The target was a cupin type-2 domain-containing protein from Acinetobacter.

Target sequence: MTNQAFQPFKMQAHLIGLHVENFKTTIESIHNKARSQADWIIGLKDFESTQALHGHYWEKHPKGDETLLLLSGKILLSYCDGQFQNIQSVMLQAGEVIVVPQNTWHRLEVHEAGQLMFFTPAQGSKIEKVEGEADV

Starting antibody Fv, with heavy (HC) and light (LC) chains each numbered sequentially: VH: EVQLVESGGGLVQPGGSLRLSCAASGYTFSNYLIHWVRQAPGKGLEWIGGISILSGFTIFSPKFKGRFTISADTSKNTAYLQMNSLRAEDTAVYYCARFDPFSENNYWGQGTLVTVSS VL: DIQMTQSPSSLSASVGDRVTITCRASSSDSSIILHWYQQKPGKAPKLLIYSIDSLKSGVPSRFSGSRSGTDFTLTISSLQPEDFATYYCQQYLFDDERTTFGQGTKVEIK

Computed backbone of the complex, before any changes:
């Protein structure tokens, strides 16, 4: 780890790792996400389509809540039970924040391109492909 | 059109070194990882590692960590595989590839043959 | 890390046969993403199926992919002459750039 104190960086290829044991912050490659030792990660995604947010998959985070901050664009957030039934949806608009409770299956569909900041447990994420939906 | 073209293969003696190149075109080079995969004659595909062009981070299969290095030159839209202390079992066709876990956008070069023989 | 065991290593079949090839994961991790490739001698691999069961554009509908627990399956419903080739699975975990290939299955004419 290089010295990160007082050195600005661009978020384009990075994640911010938060470590609860020592309250330290790490700057990590977005491509090293699976190897992160952080408890939480913060990232920024530019998105143009549902595929850019992995929205053809249900996702859940058993180890903690996920916070989503929409900086621009428009996203439909859907969530469901463990059998992928009883689907509920909420539209997220630019400037809005939503908390997805831990261990909740959810997915994101893009209605307008934009930027999303996510605050996510670093480990333990699970996915399931949405049945019958064509990739685009 | 996305294209990946490998070069730099050839005959090399055991203990020698060789650098392979992967020239990329038809897309914004810095936006994607480049992976290296090899295939020994009559054998299966074997992932070696890859590089994030944007960040410079490399990842490796445990088998190859420490033996090979991967780099890139964004001014030339080219990734490199540096192979040192080559052995006969490193004889293979070497491919570079751009993979996408979530879409059909999957691109391979034609491969370059490396032969390690005395 | 997840180990993928591909079976069989080879099989013999006739035109028109239903062919099934399996990649088995060492665990039932729900975050596994898997692709299927076809490779002919002297050529780079060609993607057939991505994301477990999605057919690549231009690939014939006789190819399909599925998952049951730890088993990922490629099925060719009615084998054609051009389908004699070697097939590989490729595995990722979600949010992981690392990947592995199965050892391959050679489909030969009977």
């Amino acid at each position: 780890m290089t010295n990160q104190a007082f050195q600005p960086f661009k978020m384009q290829a990075h994640l911010i790792g938060l470590h609860v044991e020592n309250f330290k912050t790490t700057i990590e490659s977005i491509h090293n996400k699976a190897r992160s030792q952080a408890d939480w990660i913060i990232g920024l995604k530019d998105f143009e389509s549902t595929q850019a947010l992995h929205g053809h998959y249900w996702e859940k985070h058993p180890k903690g809540d996920e916070t989503l901050l929409l900086l621009s664009g428009k996203i439909l957030l859907s969530y469901c039970d463990g059998q992928f039934q009883n689907i509920q949806s909420v539209m997220l608009q630019a400037g809005e924040v939503i908390v997805v409770p831990q261990n909740t299956w959810h997915r994101l569909e893009v209605h307008e391109a934009g930027q999303l900041m996510f605050f996510t447990p670093a480990q333990g994420s699970k996915i399931e492909k949405v049945e019958g939906e064509a990739d685009v | 059109e996305v294209q990946l073209v490998e070069s730099g293969g050839g005959l090399v003696q055991p203990g020698g070194s060789l650098r392979l190149s992967c020239a990329a075109s038809g897309y914004t080079f810095s936006n994607y990882l480049i992976h290296w995969v090899r295939q020994a004659p009559g054998k299966g595909l074997e992932w070696i590692g890859g590089i994030s062009i944007l960040s410079g981070f490399t990842i490796f299969s445990p088998k190859f960590k420490g033996r090979f290095t991967i780099s890139a030159d964004t001014s030339k839209n080219t990734a490199y595989l540096q192979m040192n202390s080559l052995r006969a079992e490193d004889t293979a066709v070497y491919y570079c590839a751009r993979f996408d876990p979530f879409s059909e956008n999957n691109y391979w070069g034609q491969g370059t043959l490396v032969t390690v023989s005395s | 890390d997840i180990q993928m065991t591909q079976s069989p290593s080879s099989l013999s079949a006739s035109v028109g046969d239903r062919v099934t090839i399996t990649c088995r994961a060492s665990s039932s991790d729900s975050s596994i993403i898997l692709h299927w490739y076809q490779q002919k001698p002297g050529k780079a691999p060609k993607l057939l199926i991505y994301s477990i069961d999605s057919l690549k554009s231009g690939v014939p509908s006789r190819f399909s992919g599925s998952r049951s627990g730890t088993d990922f399956t490629l099925t060719i419903s009615s084998l054609q002459p051009e389908d004699f080739a070697t097939y590989y699975c490729q595995q990722y975990l979600f949010d992981d750039e690392r990947t592995t290939f199965g050892q391959g299955t050679k489909v030969e004419i009977k």

All structures and outcomes here were predicted by computation, and none was tested experimentally.

Trial 1 examined LC S31G in CDR-L1, and the predicted result was parity with the parent. The serine had only grazed target S125 and I127, and glycine still grazed I127, so the hydroxyl probably contributed little. The parent was kept.

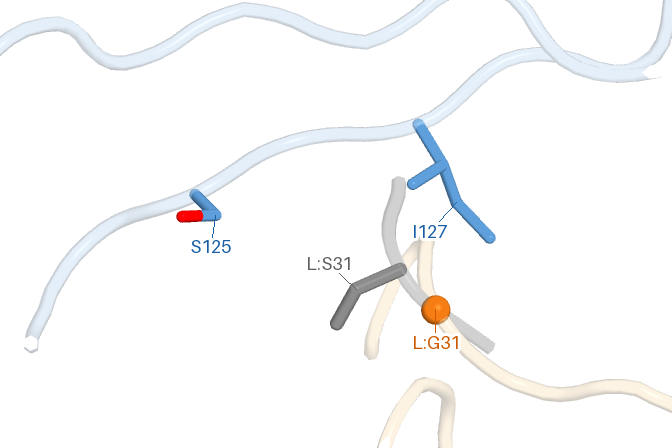
LC S31G beside target S125 and I127, with the old side chain gray, the new one orange and target residues blue. In every panel, a dashed line is a polar contact in that particular model; the text counts only contacts that most of the models share.

In trial 2, HC S103E in CDR-H3 and LC F94R in CDR-L3 likely made a looser binder. HC S103 had scarcely reached target Q51, whereas LC F94 had rested against target H54, E59, S125 and I127. The variant could not be placed reliably and was dropped. Losing the aromatic ring was a plausible cause, though neither replacement was tested alone.

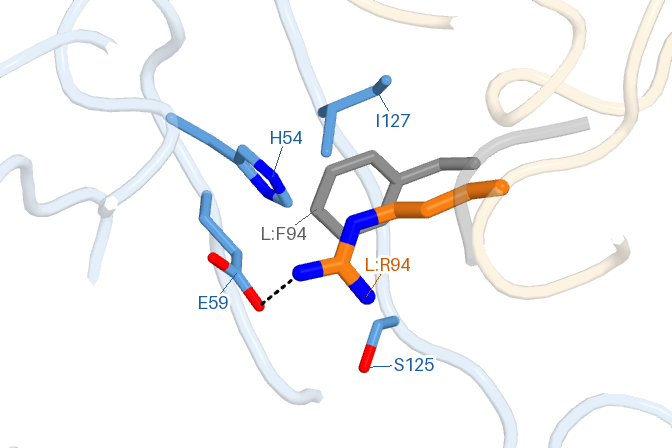
LC F94R with target H54, E59, S125 and I127.

In trial 3, with HC L54N in CDR-H2 and HC D100L in CDR-H3 in place, predicted binding fell. The leucine had made a nonpolar contact with target A13, for which asparagine is less suited, and the aspartate had only brushed target Q51. No dependable binding position emerged to separate their effects, and the parent stayed.

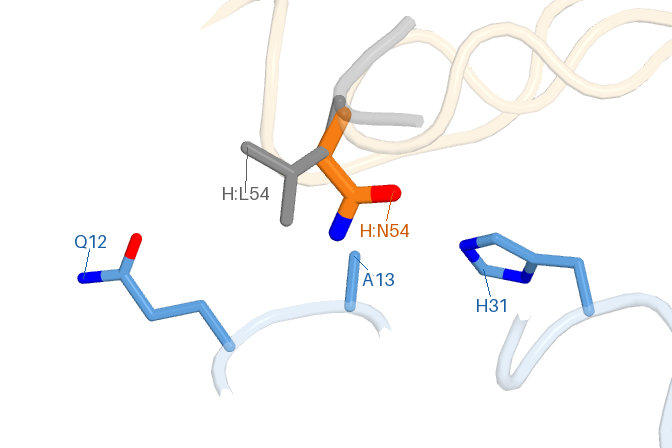
HC L54N, laid onto the parent's pose, near target Q12, A13 and H31.

In trial 4, the CDR-L3 variant LC R98M had a weaker modelled hold on the target than the parent. The arginine had lain against target R35 despite their shared positive charge. Methionine removed that charge, yet left the binder's placement uncertain, suggesting that arginine offered more than it cost. It was retained.

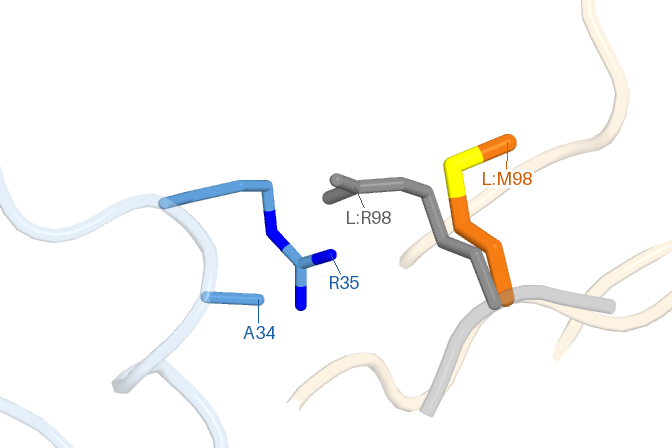
LC R98M near target A34 and R35.

For LC S54D in CDR-L2, trial 5 predicted a gain over the parent. A hydrogen bond to target K129 became a salt bridge. That charge pairing apparently outweighed the nearby negative charge of target D135 and lost contacts elsewhere, including the hydrogen bond from HC S55 to target S29. This variant became the parent.

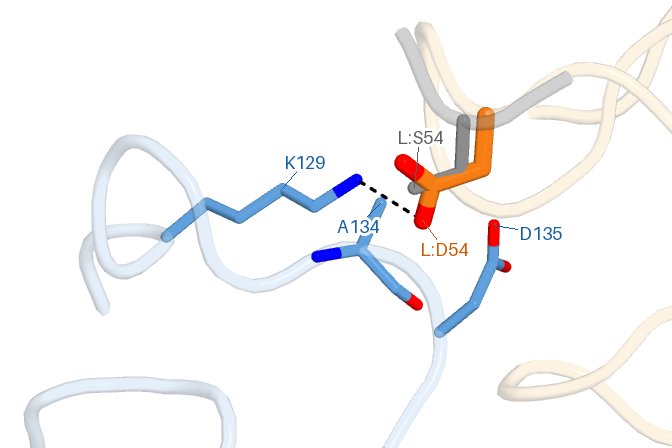
LC S54D with target K129, A134 and D135.

Trial 6 combined HC F57Y in CDR-H2, LC S51E in CDR-L2 and LC F94Y in CDR-L3, which likely tightened binding. HC Y57 kept contact with target S29 and traded N32 for H31. LC E51 gave up the serine's bonds to target K129, but kept a hydrogen bond to target Y57 and also lay against it. LC Y94 hydrogen-bonded to target H54 and touched target Y57 and I127, consistent with a ring bearing a polar tip suiting this mixed surface. All three were carried forward, with the credit undivided.

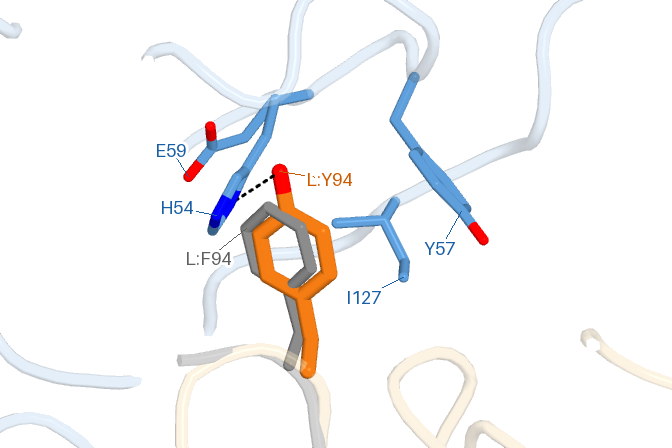
LC F94Y among target H54, Y57, E59 and I127.

With LC S30N in CDR-L1 in trial 7, predicted binding stayed level. Asparagine, like serine, only skimmed target K126 and I127. New contacts from LC Y94 to target E59 and LC D95 to target H54 brought no evident benefit, and the replacement was set aside.

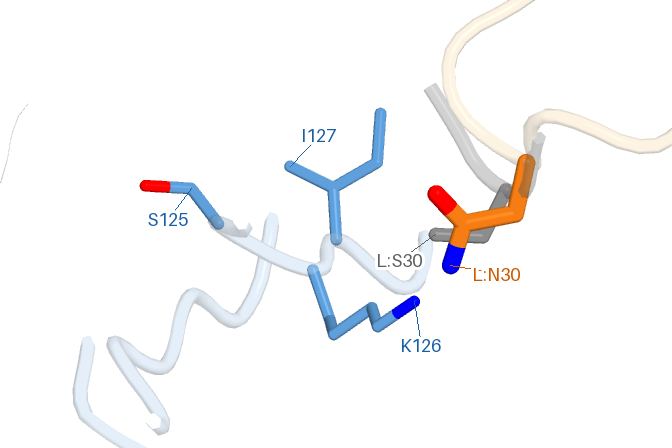
LC S30N beside target S125, K126 and I127.

In trial 8, the LC S31T variant was predicted to grip the target more strongly than the parent. Threonine settled against target I127, which serine had hardly reached, probably because its extra methyl group suited that hydrophobic side chain. LC D95 also no longer sat close to the like-charged target E59. The threonine was kept.

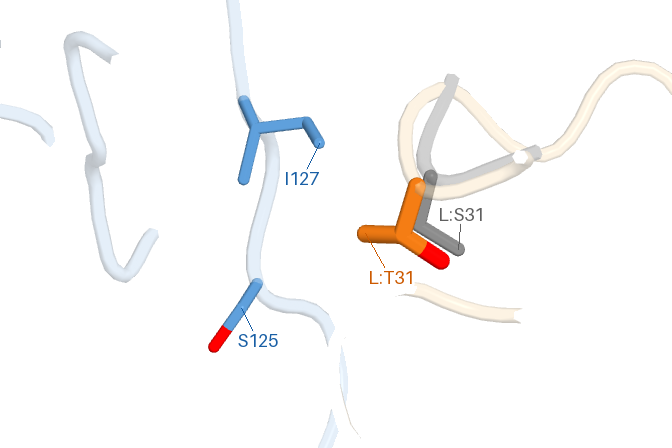
LC S31T beside target S125 and I127.

Trial 9 examined HC F102L in CDR-H3 with LC D53N in CDR-L2, and the computed result was a gain. Leucine preserved the packing against target H54, H56 and Y57, though a backbone hydrogen bond to target Q51 was absent. Asparagine replaced a salt bridge to target K129 with a hydrogen bond. These contacts did not explain the improvement, but the pair entered the parent.

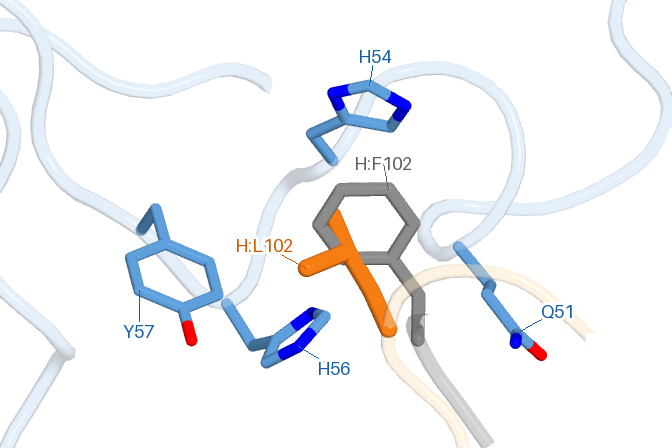
HC F102L with target Q51, H54, H56 and Y57.

In trial 10, HC S52D in CDR-H2 together with LC S30N likely made a tighter binder. Aspartate touched and hydrogen-bonded to target H31 as serine had, and HC L33 gained contact with that histidine. Asparagine kept the hydrogen bond that LC S30 now made to the target I127 backbone and added packing against K126. Since LC S30N had been neutral on an earlier parent, the gain may have come from the aspartate or the combination. Both were carried forward.

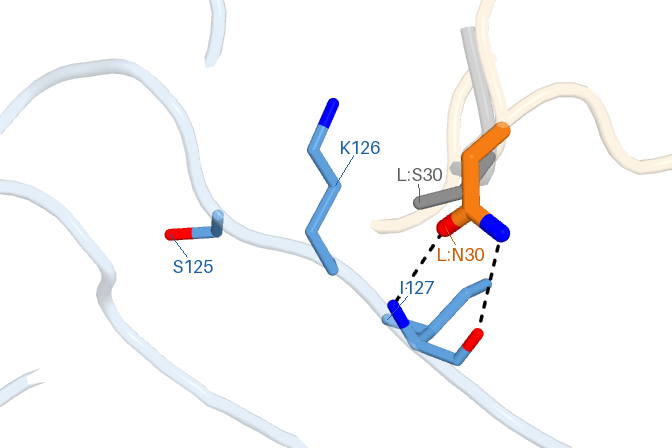
LC S30N near target S125, K126 and I127.

With LC R98I in place in trial 11, predicted binding fell. In this parent, the arginine hydrogen-bonded to target N32 and the backbone of target H31, besides lying against R35. Isoleucine preserved only the R35 contact. As with methionine, a nonpolar side chain seemed unable to stand in for arginine's hydrogen-bonding tip, and the parent stayed.

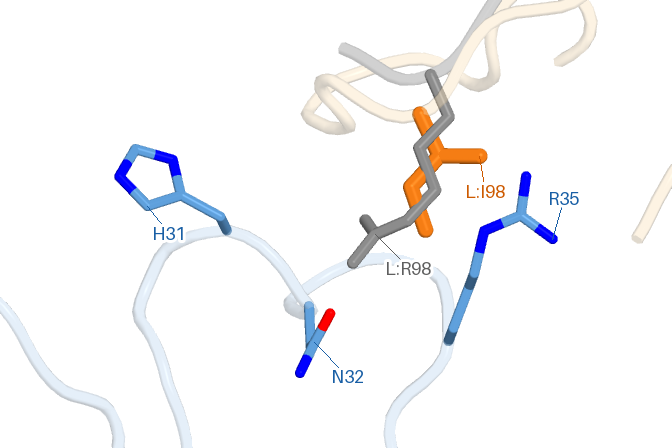
LC R98I with target H31, N32 and R35.

In trial 12, the variant carrying HC P101I in CDR-H3, LC T31S and LC D54G bound far more weakly than the parent in the prediction. HC position 101 lost its backbone hydrogen bond to target Q51. LC S31 exchanged packing on target I127 for a bond to its backbone, and glycine could not form the salt bridge to target K129. The binder shifted, taking HC D52 from target H31 to S29 and R35. Any of the replacements could have contributed, and none was kept.

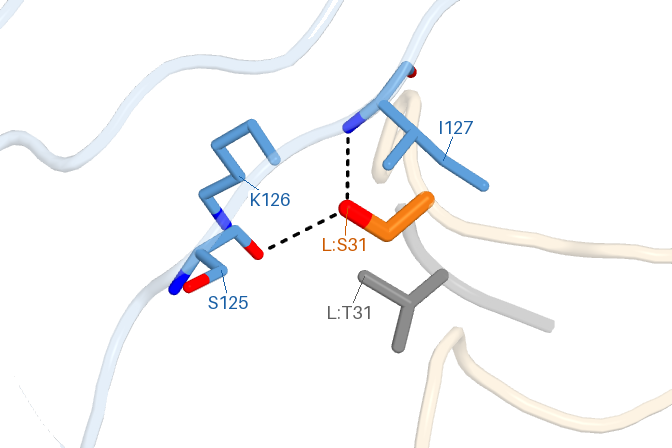
LC T31S beside target S125, K126 and I127.

Trial 13 examined HC P101K alone, and the predicted result was a loss. Lysine found no lasting contact, and the backbone bonds from HC positions 101 and 102 to target Q51 both disappeared. Isoleucine had also lost contact here, so proline's rigid ring may have held the loop in a useful shape. The proline stayed.

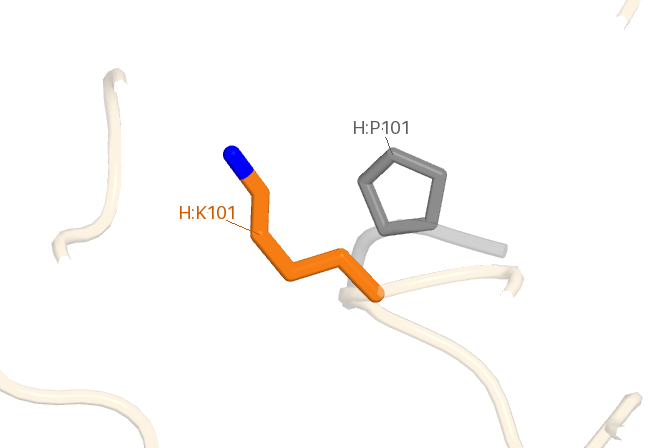
HC P101K, with no target residue close enough to be drawn.

In trial 14, LC N30S with LC R98L likely made a far looser binder. Serine lost the packing on target K126 and the bond to the I127 backbone. Leucine lost the bonds to target H31 and N32 and barely reached R35, while the salt bridge from framework residue LC D1 to target R35 also vanished. Weakening two separate patches may explain the size of the drop. The pair was discarded.

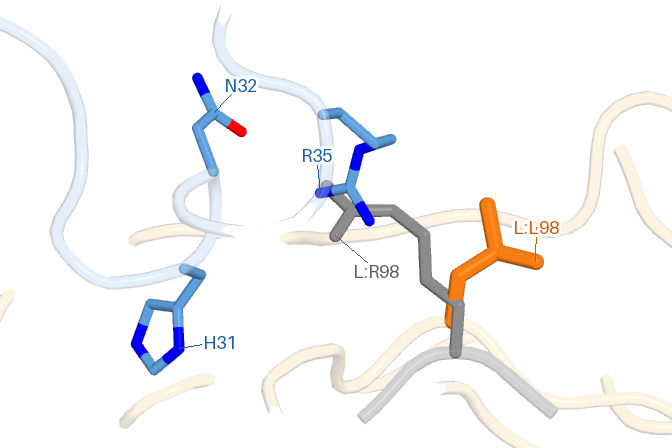
LC R98L with target H31, N32 and R35.

With the CDR-L3 replacements LC E97D and LC R98I in trial 15, predicted binding fell. The shorter aspartate kept glutamate's contacts with target H31 and added a backbone-to-backbone hydrogen bond. Isoleucine again kept only the contact with target R35, a loss that the aspartate apparently could not offset. The parent was unchanged.

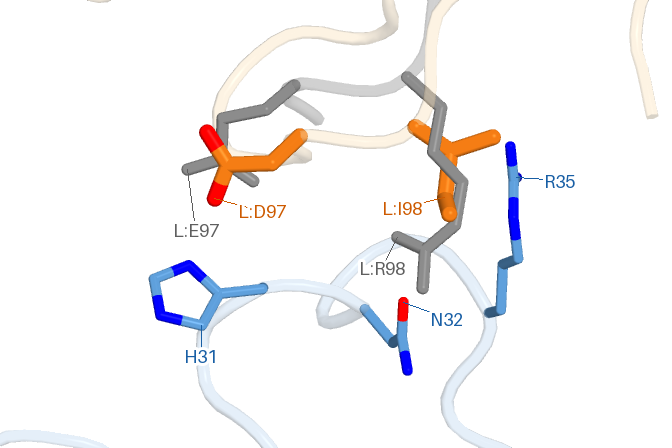
LC R98I and LC E97D with target H31, N32 and R35.

In trial 16, the HC D100E variant was predicted to bind about as strongly as the parent. Neither acid engaged the target consistently, so the extra length probably mattered little, although LC E97 lost its contacts with target H31. The aspartate was retained.

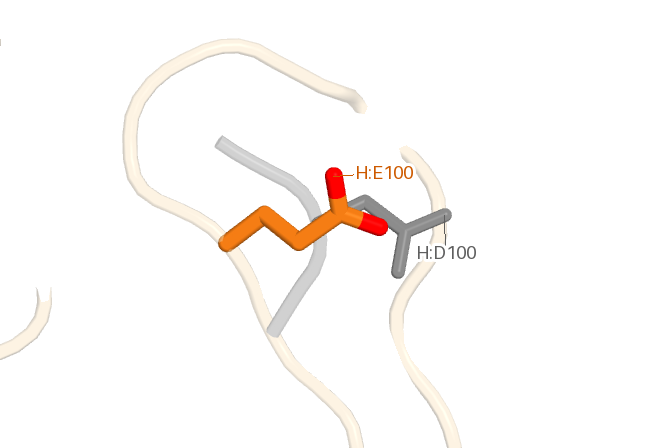
HC D100E, with no target residue near enough to be shown.

Trial 17 examined HC S55V in CDR-H2, LC E51Q and LC E97H, and the predicted result was a large loss. Valine rested on target A13, which serine had only grazed. Glutamine kept the bonds to target Y57 and K129 and added packing on K129, but lost the hydrogen bond to H56. Histidine gave up glutamate's hydrogen bond and close contact with target H31. Removing both acids from beside target histidines may have been costly, but no replacement was isolated, and none was kept.

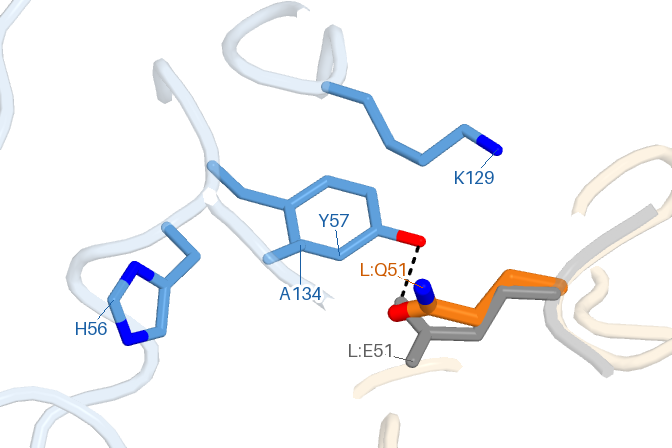
LC E51Q with target H56, Y57, K129 and A134.

The best design overall came from trial 10. It carried HC S52D, F57Y and F102L, and LC S30N, S31T, S51E, D53N, S54D and F94Y. It was predicted to bind far better than the start, with a confidently modelled interface.

Final sequence: VH: EVQLVESGGGLVQPGGSLRLSCAASGYTFSNYLIHWVRQAPGKGLEWIGGIDILSGYTIFSPKFKGRFTISADTSKNTAYLQMNSLRAEDTAVYYCARFDPLSENNYWGQGTLVTVSS VL: DIQMTQSPSSLSASVGDRVTITCRASSSDNTIILHWYQQKPGKAPKLLIYEINDLKSGVPSRFSGSRSGTDFTLTISSLQPEDFATYYCQQYLYDDERTTFGQGTKVEIK

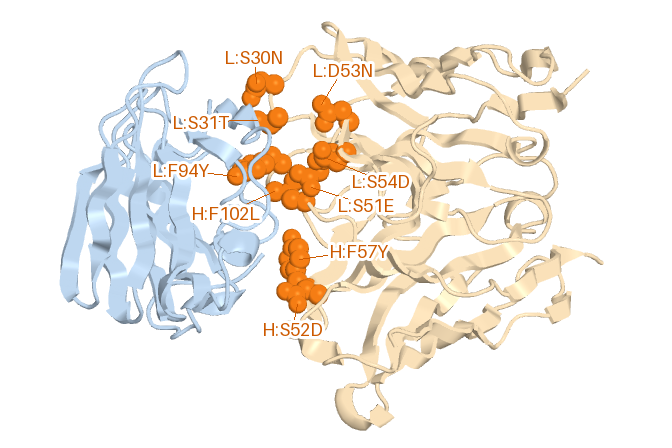
The whole final complex, with the target pale blue, the binder pale orange and side chains that differ from the start as orange spheres.

Taken together, the predictions favored an acid at LC 54 to pair with target K129, a small methyl-bearing side chain at LC 31 against target I127, arginine at LC 98 to hydrogen-bond with target H31 and N32, and proline at HC 101 near target Q51. Each of these preferences was supported by a single replacement.

With less certainty, because the evidence came from combined replacements, they favored tyrosine at LC 94 and leucine at HC 102 against target H54 and Y57, and glutamate at LC 51 bonding to target H56 and Y57. Around target H31 they favored acids at HC 52 and LC 97 and tyrosine at HC 57, while asparagines at LC 30 and LC 53 met target K126 and K129, respectively. The predictions argued against nonpolar side chains at LC 98, even with a like charge nearby, against replacing the CDR-H3 proline and, more tentatively, against exchanging the ring at LC 94 for arginine.